# Mutating a nanobody against HesB

The starting design was a 126-residue nanobody, modelled with all three CDR loops against the heterocyst protein HesB of Trichormus variabilis.

Target sequence: MTVTLTEKAEFRLRAFLRGSAKDANETTKGIRISVKDGGCSGYEYLMDVTSQPQPDDLVSQQGSVLVYVDAKSAPLLEGIVIDFVEGLVESGFKFTNPNATSTCGCGKSFKAGDCSPEGVPCS

Starting nanobody: QVQLVESGGGLVQPGGSLRLSCAASGFTSEEILRLYMGWFRQAPGQGLEAVAAIDADGGSTYYADSVKGRFTISRDNSKNTLYLQMNSLRAEDTAVYYCAARDELSPVRPRDFDYWGQGTLVTVSS

Here is the predicted structure of the unmutated complex.
């Protein structure tokens, strides 16, 4: 399973991990990535901080950041590059996904395969 | 309860200055460390325009081209307050100004920002 964080993404995520609540599982603290399946409506990226990954999560160490990938989502996220872009309107994490056949205008959702789902509005 | 409250709006002549404040309350200290904050404005009959934004630690700031060099965004995380210093004001800056915030890790739905203030009116007129 290949997931890549750019230097900007790694740096930004380290800041969030340092600032999150301390608990007994600091050694397992990382970022969990998954997709929400809307069927023909497309897929939406989900990302959050966790110290308690799922037992079947795929684990990747990206620099100093532990990345957990939801096993069910993993085929849709293979080879994904996660960057952090800075700007007034489109600031945040940017996902470059080789498995996506199209991406909505805001970049938060994507389609894969032949399905023509009802759209997920970006606005 | 989470709340953003703007203040500092009013009437000013062209070329004048105003400083807007946005007090953030109800956030934990951990939540503050993840907030991306900004100012938006809406002139009568116009859509919502992004004016300026600042990241959670104050290290990076962003401005609309129409306000660069005239407006300065800043924040004081010890007071949970966002500021907008507006200099060299013009008639086209007349608008209701809104403070907004988002958690940088939160899934962004159709809207880029999760929390909004009620707005403060700025009128630039001779």

Both the structures and the effect of each mutation on binding were computed, not measured. Numbering is sequential along each chain rather than following an antibody scheme.

In CDR1, Glu30 lay against target Ser20 and Ala21, Arg34 touched target Phe16 and paired with Asp48, and Tyr36 reached target Gly87 and Ser91. Tyr62 of CDR2 covered target Glu86 to Leu88, with framework Ala50 also meeting that leucine. In CDR3, Glu104 formed a salt bridge with target Arg12, Leu105 rested on target Phe16 and Phe93, and Val108 and Asp112 met target Lys108. This design was the first parent sequence.

## Asp55Asn and Pro110Arg

Asp55Asn in CDR2 with Pro110Arg in CDR3 scored level with the parent sequence, which was kept. Residue 55 only grazed target Arg12, whether acid or amide, and residue 110 made no lasting contact in either form. New packing by binder Leu105 and Val108 brought no net benefit.

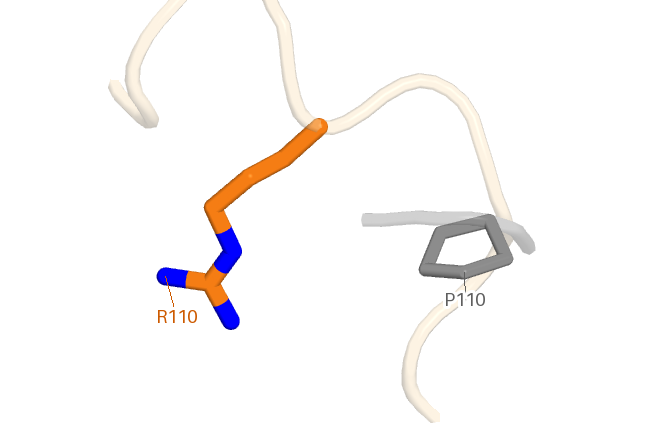
Pro110Arg, with the old binder overlaid on the new pose, the old side chain gray and the new orange; target residues, blue in close-ups, are too distant to appear. These views use one predicted model apiece and draw its polar contacts as dashes; a bond that most other predictions lack is treated as absent in the text.

## Glu30Tyr and Ala56Lys

Pairing Glu30Tyr with Ala56Lys left predicted binding about unchanged, and neither was retained. Tyr30 exchanged the contacts with target Ser20 and Ala21 for a hydrogen bond to target Asp48. Lys56 reached target Phe16, whereas alanine had only brushed Arg12. Gains and losses may have cancelled.

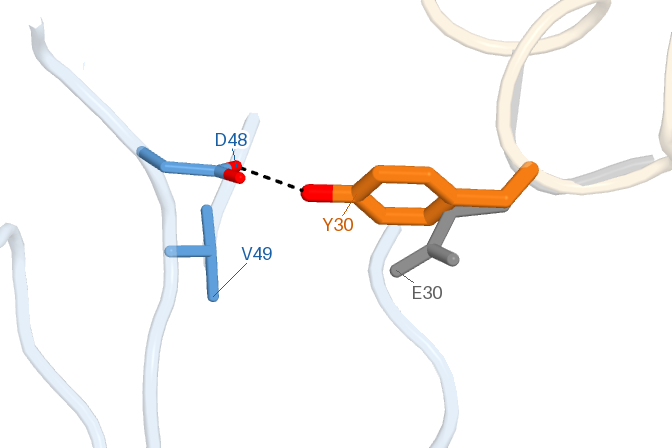
Glu30Tyr in overlay, with target Asp48 and Val49.

## Pro110Arg and Asp112Gly

The mutant carrying Pro110Arg and Asp112Gly was comparable to the parent sequence by the score and was set aside. Arg110 gained packing and hydrogen bonds at the target's C-terminal Cys122 and Ser123, while Gly112 gave up the salt bridge to target Lys108. Chain ends are often mobile, so holding one may be worth little.

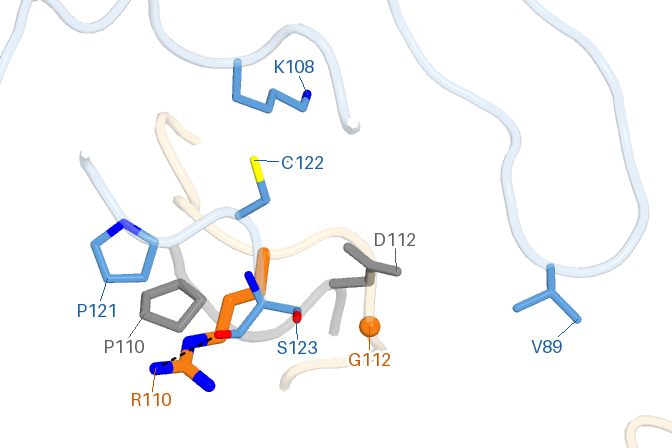
Pro110Arg and Asp112Gly, with target Lys108, Cys122 and Ser123.

## Pro110Val

Pro110Val alone made no appreciable difference to the score, and proline stayed. The proline had no stable target contact to lose, though the mutant's placement was too uncertain to show what valine did.

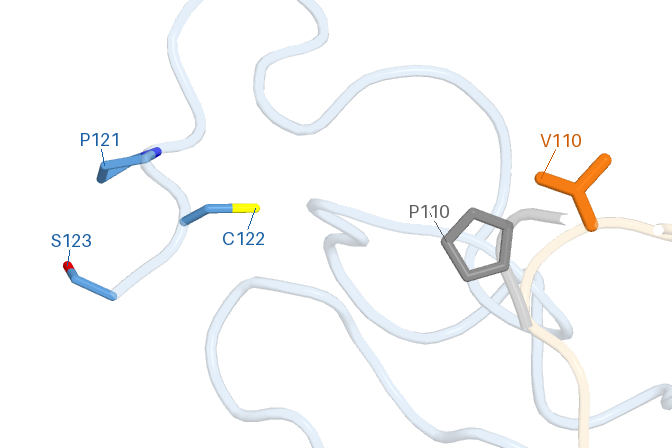
Pro110Val, with target Pro121, Cys122 and Ser123.

## Tyr36Asn and Pro110Leu

Tyr36Asn with Pro110Leu gave a poorer predicted binder than the parent sequence. Tyr36 had hydrogen-bonded to the backbone of target Gly87 and leaned on Ser91, a reach that asparagine probably could not match. The mutant had no reliable pose, however, and Leu110 may have shared the blame.

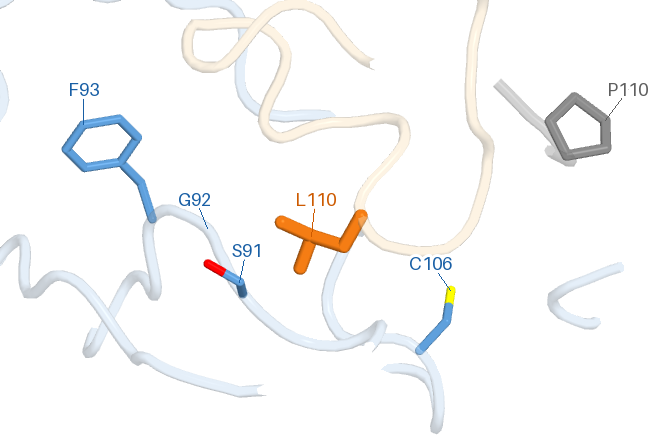
Pro110Leu in overlay, with target Ser91, Gly92, Phe93 and Cys106.

## Leu105Phe

Leu105Phe was expected to reduce affinity. Leucine had fitted against the rings of target Phe16 and Phe93. Phenylalanine is also hydrophobic, but larger and flatter, so shape may have been the problem; no dependable model emerged to confirm it.

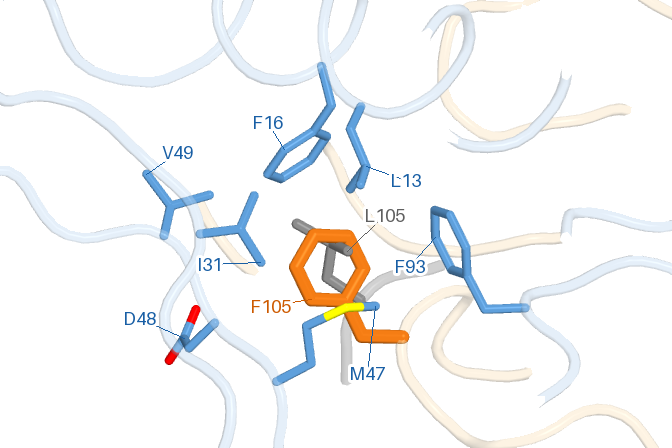
Leu105Phe, with target residues including Phe16, Met47 and Phe93.

## Glu30Leu and Tyr36Thr

The CDR1 pair Glu30Leu and Tyr36Thr scored below the parent sequence. The original side chains had hydrogen-bonded to the target backbone at Ala21 and Gly87, respectively. Leucine's side chain cannot make such a bond, and threonine is much shorter than tyrosine. Either could have mattered, but the new contacts remained unresolved.

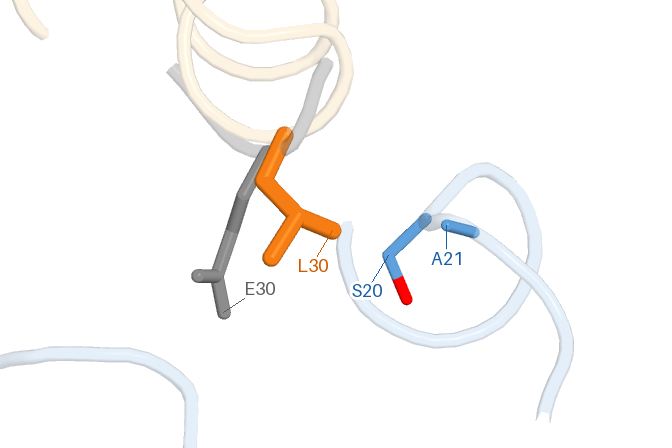
Glu30Leu in overlay, with target Ser20 and Ala21.

## Val108Leu

Val108Leu was predicted to preserve affinity and was not adopted. Valine had touched target Lys108; leucine instead lay along target Glu90 to Gly92 and made a main-chain hydrogen bond with Phe93. Binder Leu105 meanwhile traded target Phe93 for Met47, suggesting that CDR3 had another, similarly favorable way to sit.

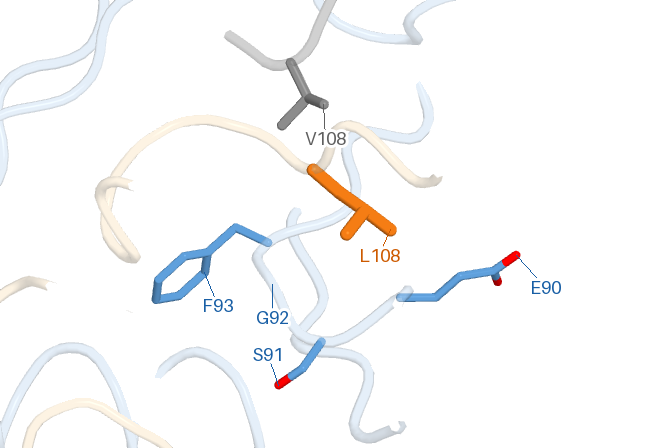
Val108Leu in overlay, with target Glu90 through Phe93.

## Tyr36Leu and Pro110Glu

Tyr36Leu combined with Pro110Glu was inferior by the score. Leucine lacks the hydroxyl for the bond to target Gly87, and the mutant could not be placed with confidence. Every replacement of Tyr36 had accompanied a loss, which implicated the tyrosine, although it was never changed alone.

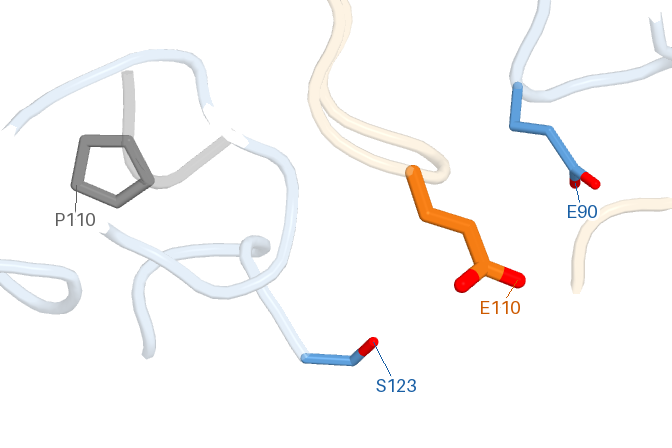
Pro110Glu in overlay, with target Glu90 and Ser123.

## Glu104Pro and Pro107Val

Together, Glu104Pro and Pro107Val lowered predicted affinity. Glu104 had paired with target Arg12 and touched Phe16, while Pro107 had no regular partner. The mutant's pose was uncertain, but besides removing a charge, relocating a proline plausibly altered the conformations open to CDR3.

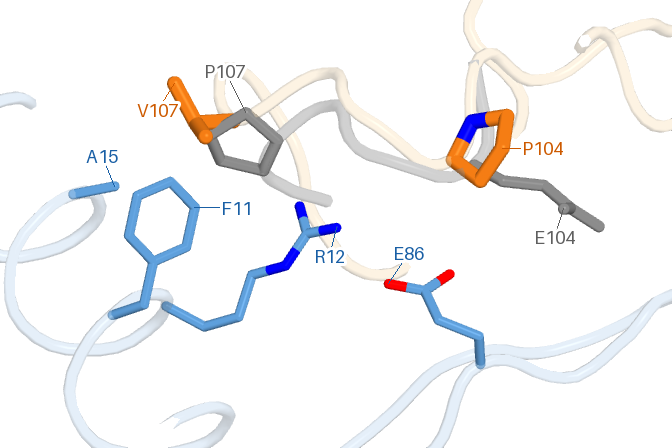
Glu104Pro and Pro107Val in overlay, with target Phe11, Arg12, Ala15 and Glu86.

## Val108Pro

Val108Pro scored below the parent sequence, which was still the starting design. No trustworthy pose showed what replaced valine's contact with target Lys108. Since leucine had been tolerated here, the likelier cause was proline's constrained backbone or its missing amide hydrogen.

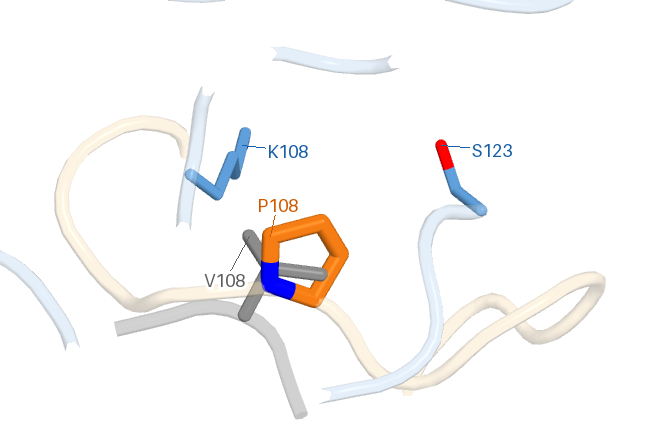
Val108Pro, with target Lys108 and Ser123.

## Glu104Gln and Pro110Asn

Glu104Gln with Pro110Asn produced a better predicted binder, which became the parent sequence. Gln104 lost the salt bridge to target Arg12 but stayed on Phe16 and hydrogen-bonded to Ser91. Asn110 only skimmed target Glu90 and Cys106. The nanobody shifted, bringing its Asp55 and Tyr62 to target Ser91 and its Leu105 to target Met47. A neutral amide may suit this partly aromatic surface better than a carboxylate, but the two mutations' contributions could not be separated.

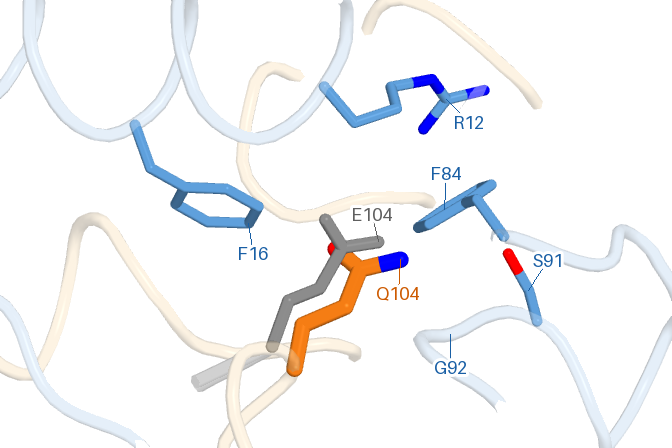
Glu104Gln, with target Arg12, Phe16, Phe84, Ser91 and Gly92.

## Arg102Asn

Arg102Asn was slightly superior by the score and was carried forward. Arginine had hydrogen-bonded to the backbone of target Ser91, whereas asparagine had no persistent contact. The pose moved again: binder Leu33 met target Gly19 and binder Tyr62 bonded to target Glu86, while losses included the salt bridge from binder Arg34 to target Asp48. The small benefit was presumably indirect.

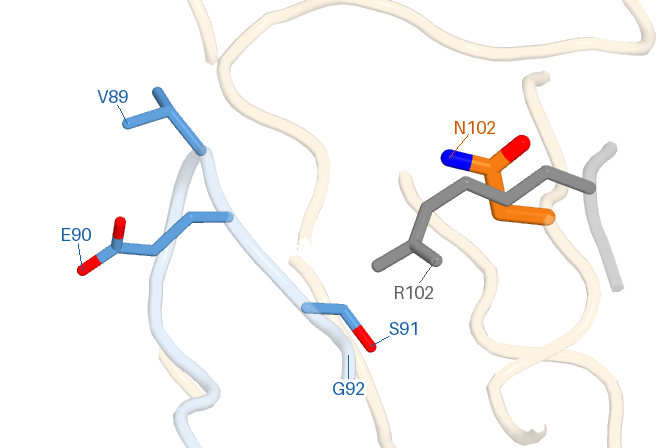
Arg102Asn, with target Val89 through Gly92.

## Arg111Phe

Arg111Phe scored on a par with the new parent sequence, so arginine remained. Both residues lay against target Val89 and made a main-chain hydrogen bond with it. That interaction apparently had no need of a positive charge.

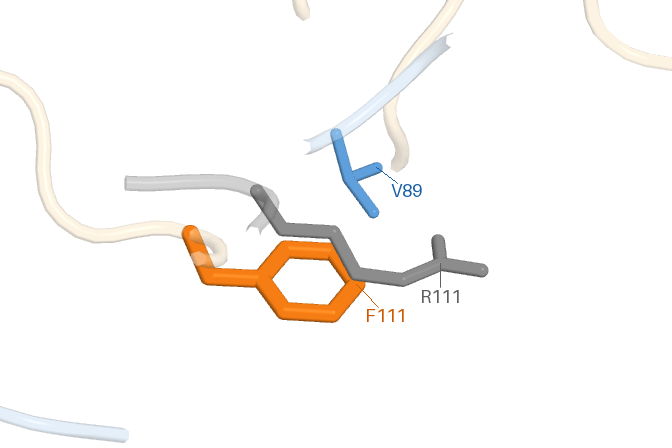
Arg111Phe, with target Val89.

## Ser106Lys

The Ser106Lys mutant was a poorer predicted binder and was dropped. Serine's backbone had hydrogen-bonded to that of target Phe93; lysine held no steady contact. In the altered pose, binder Pro107 also left target Phe95. Loosening CDR3 from this target strand could explain the loss, although the contacts did not reveal why lysine would cause it.

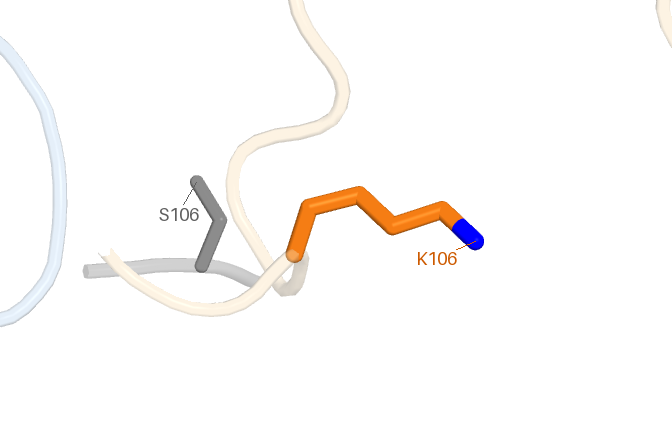
Ser106Lys, with no target residue near enough to draw.

## Gln104Phe

Gln104Phe scored far below the parent sequence. The ring kept contact with target Phe16 and added Phe84 and Phe93, but forfeited glutamine's hydrogen bonds to target Glu86 and Ser91. The binder moved, and its Asp55 lost a salt bridge to target Arg12. Extra aromatic packing seemingly could not repay the lost polar interactions.

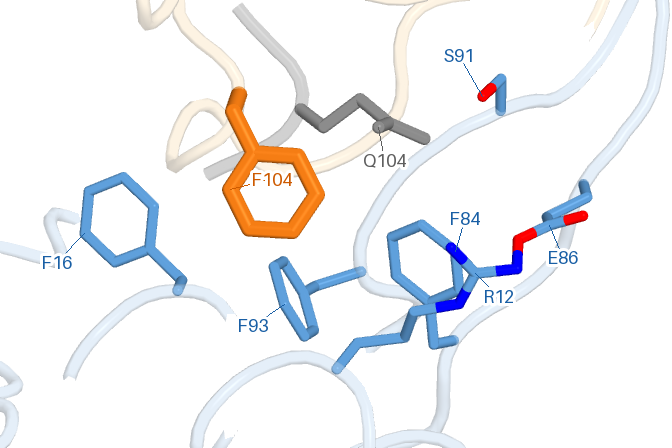
Gln104Phe, with target Arg12, Phe16, Phe84, Glu86, Ser91 and Phe93.

## Asp55Trp and Tyr62Asn

The CDR2 mutations Asp55Trp and Tyr62Asn were expected to reduce affinity sharply. Asp55 had paired with target Arg12, despite lying near the like-charged Glu86. Tyr62 had hydrogen-bonded to target Glu86 and covered it along with Gly87 and Leu88. Removing both the charge and the tyrosine ring probably undermined this patch, though no credible pose was obtained and neither mutation was tested alone.

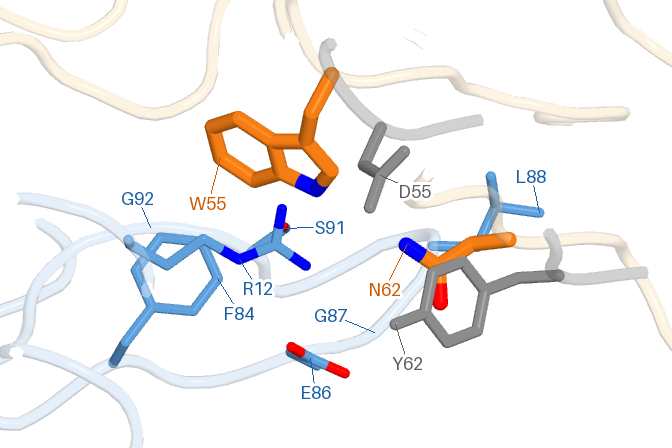
Asp55Trp and Tyr62Asn, with target residues including Arg12, Glu86, Gly87 and Leu88.

## Ser106Arg and Asn110Glu

Ser106Arg with Asn110Glu scored above the parent sequence, and both were kept. Unlike lysine, Arg106 preserved the main-chain bond to target Phe93, so positive charge alone was unlikely to explain the earlier loss. Glu110, like asparagine, only grazed target Val89 and Glu90. Binder Gln104 gained packing against target Phe84, but the contacts offered little further explanation, and the credit belonged to the pair.

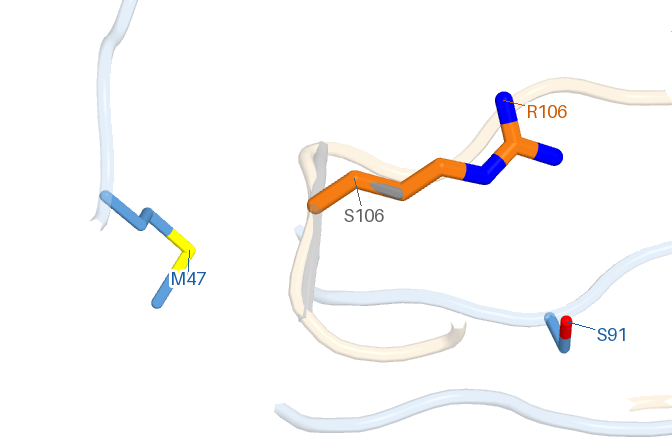
Ser106Arg, with target Met47 and Ser91.

## The design with Arg102Asn, Glu104Gln, Ser106Arg and Pro110Glu

The best design differed from the start at these four CDR3 positions. It was a far better predicted binder, with an interface modelled at moderate confidence.

Final nanobody: QVQLVESGGGLVQPGGSLRLSCAASGFTSEEILRLYMGWFRQAPGQGLEAVAAIDADGGSTYYADSVKGRFTISRDNSKNTLYLQMNSLRAEDTAVYYCAANDQLRPVRERDFDYWGQGTLVTVSS

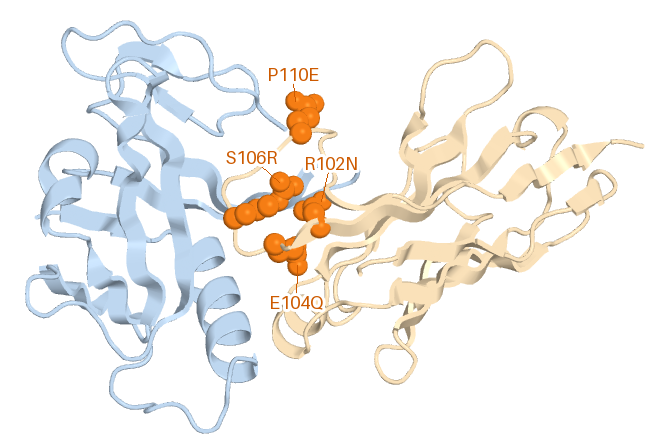
The final complex, with HesB pale blue, the nanobody pale orange and side chains that differ from the start as orange spheres.

## What HesB asks of a binder

The predictions favored a CDR3 running along the target strand around Phe93. Binder residues 106 and 108 made main-chain hydrogen bonds to that residue, and binder 111 to target Val89. Serine or arginine served at 106, valine or leucine at 108, and arginine or phenylalanine at 111. Hydrophobic packing came from Leu105 on target Phe16 and Met47, and from Pro107 on target Tyr45 and Phe95. At binder 104, the favored designs carried glutamine, able to touch target Phe16 and Phe84 while bonding to Glu86.

Outside CDR3, the predictions supported keeping Tyr36 and Tyr62 against the target's Glu86 to Ser91 segment, with a small polar residue at 55 facing target Arg12. Binder positions 102 and 110 made little direct contact in the final model. The changes to avoid were phenylalanine at 104 or 105, lysine at 106 and proline at 108. Double mutants also argued, less directly, against proline at 104, tryptophan at 55 and smaller replacements for either tyrosine.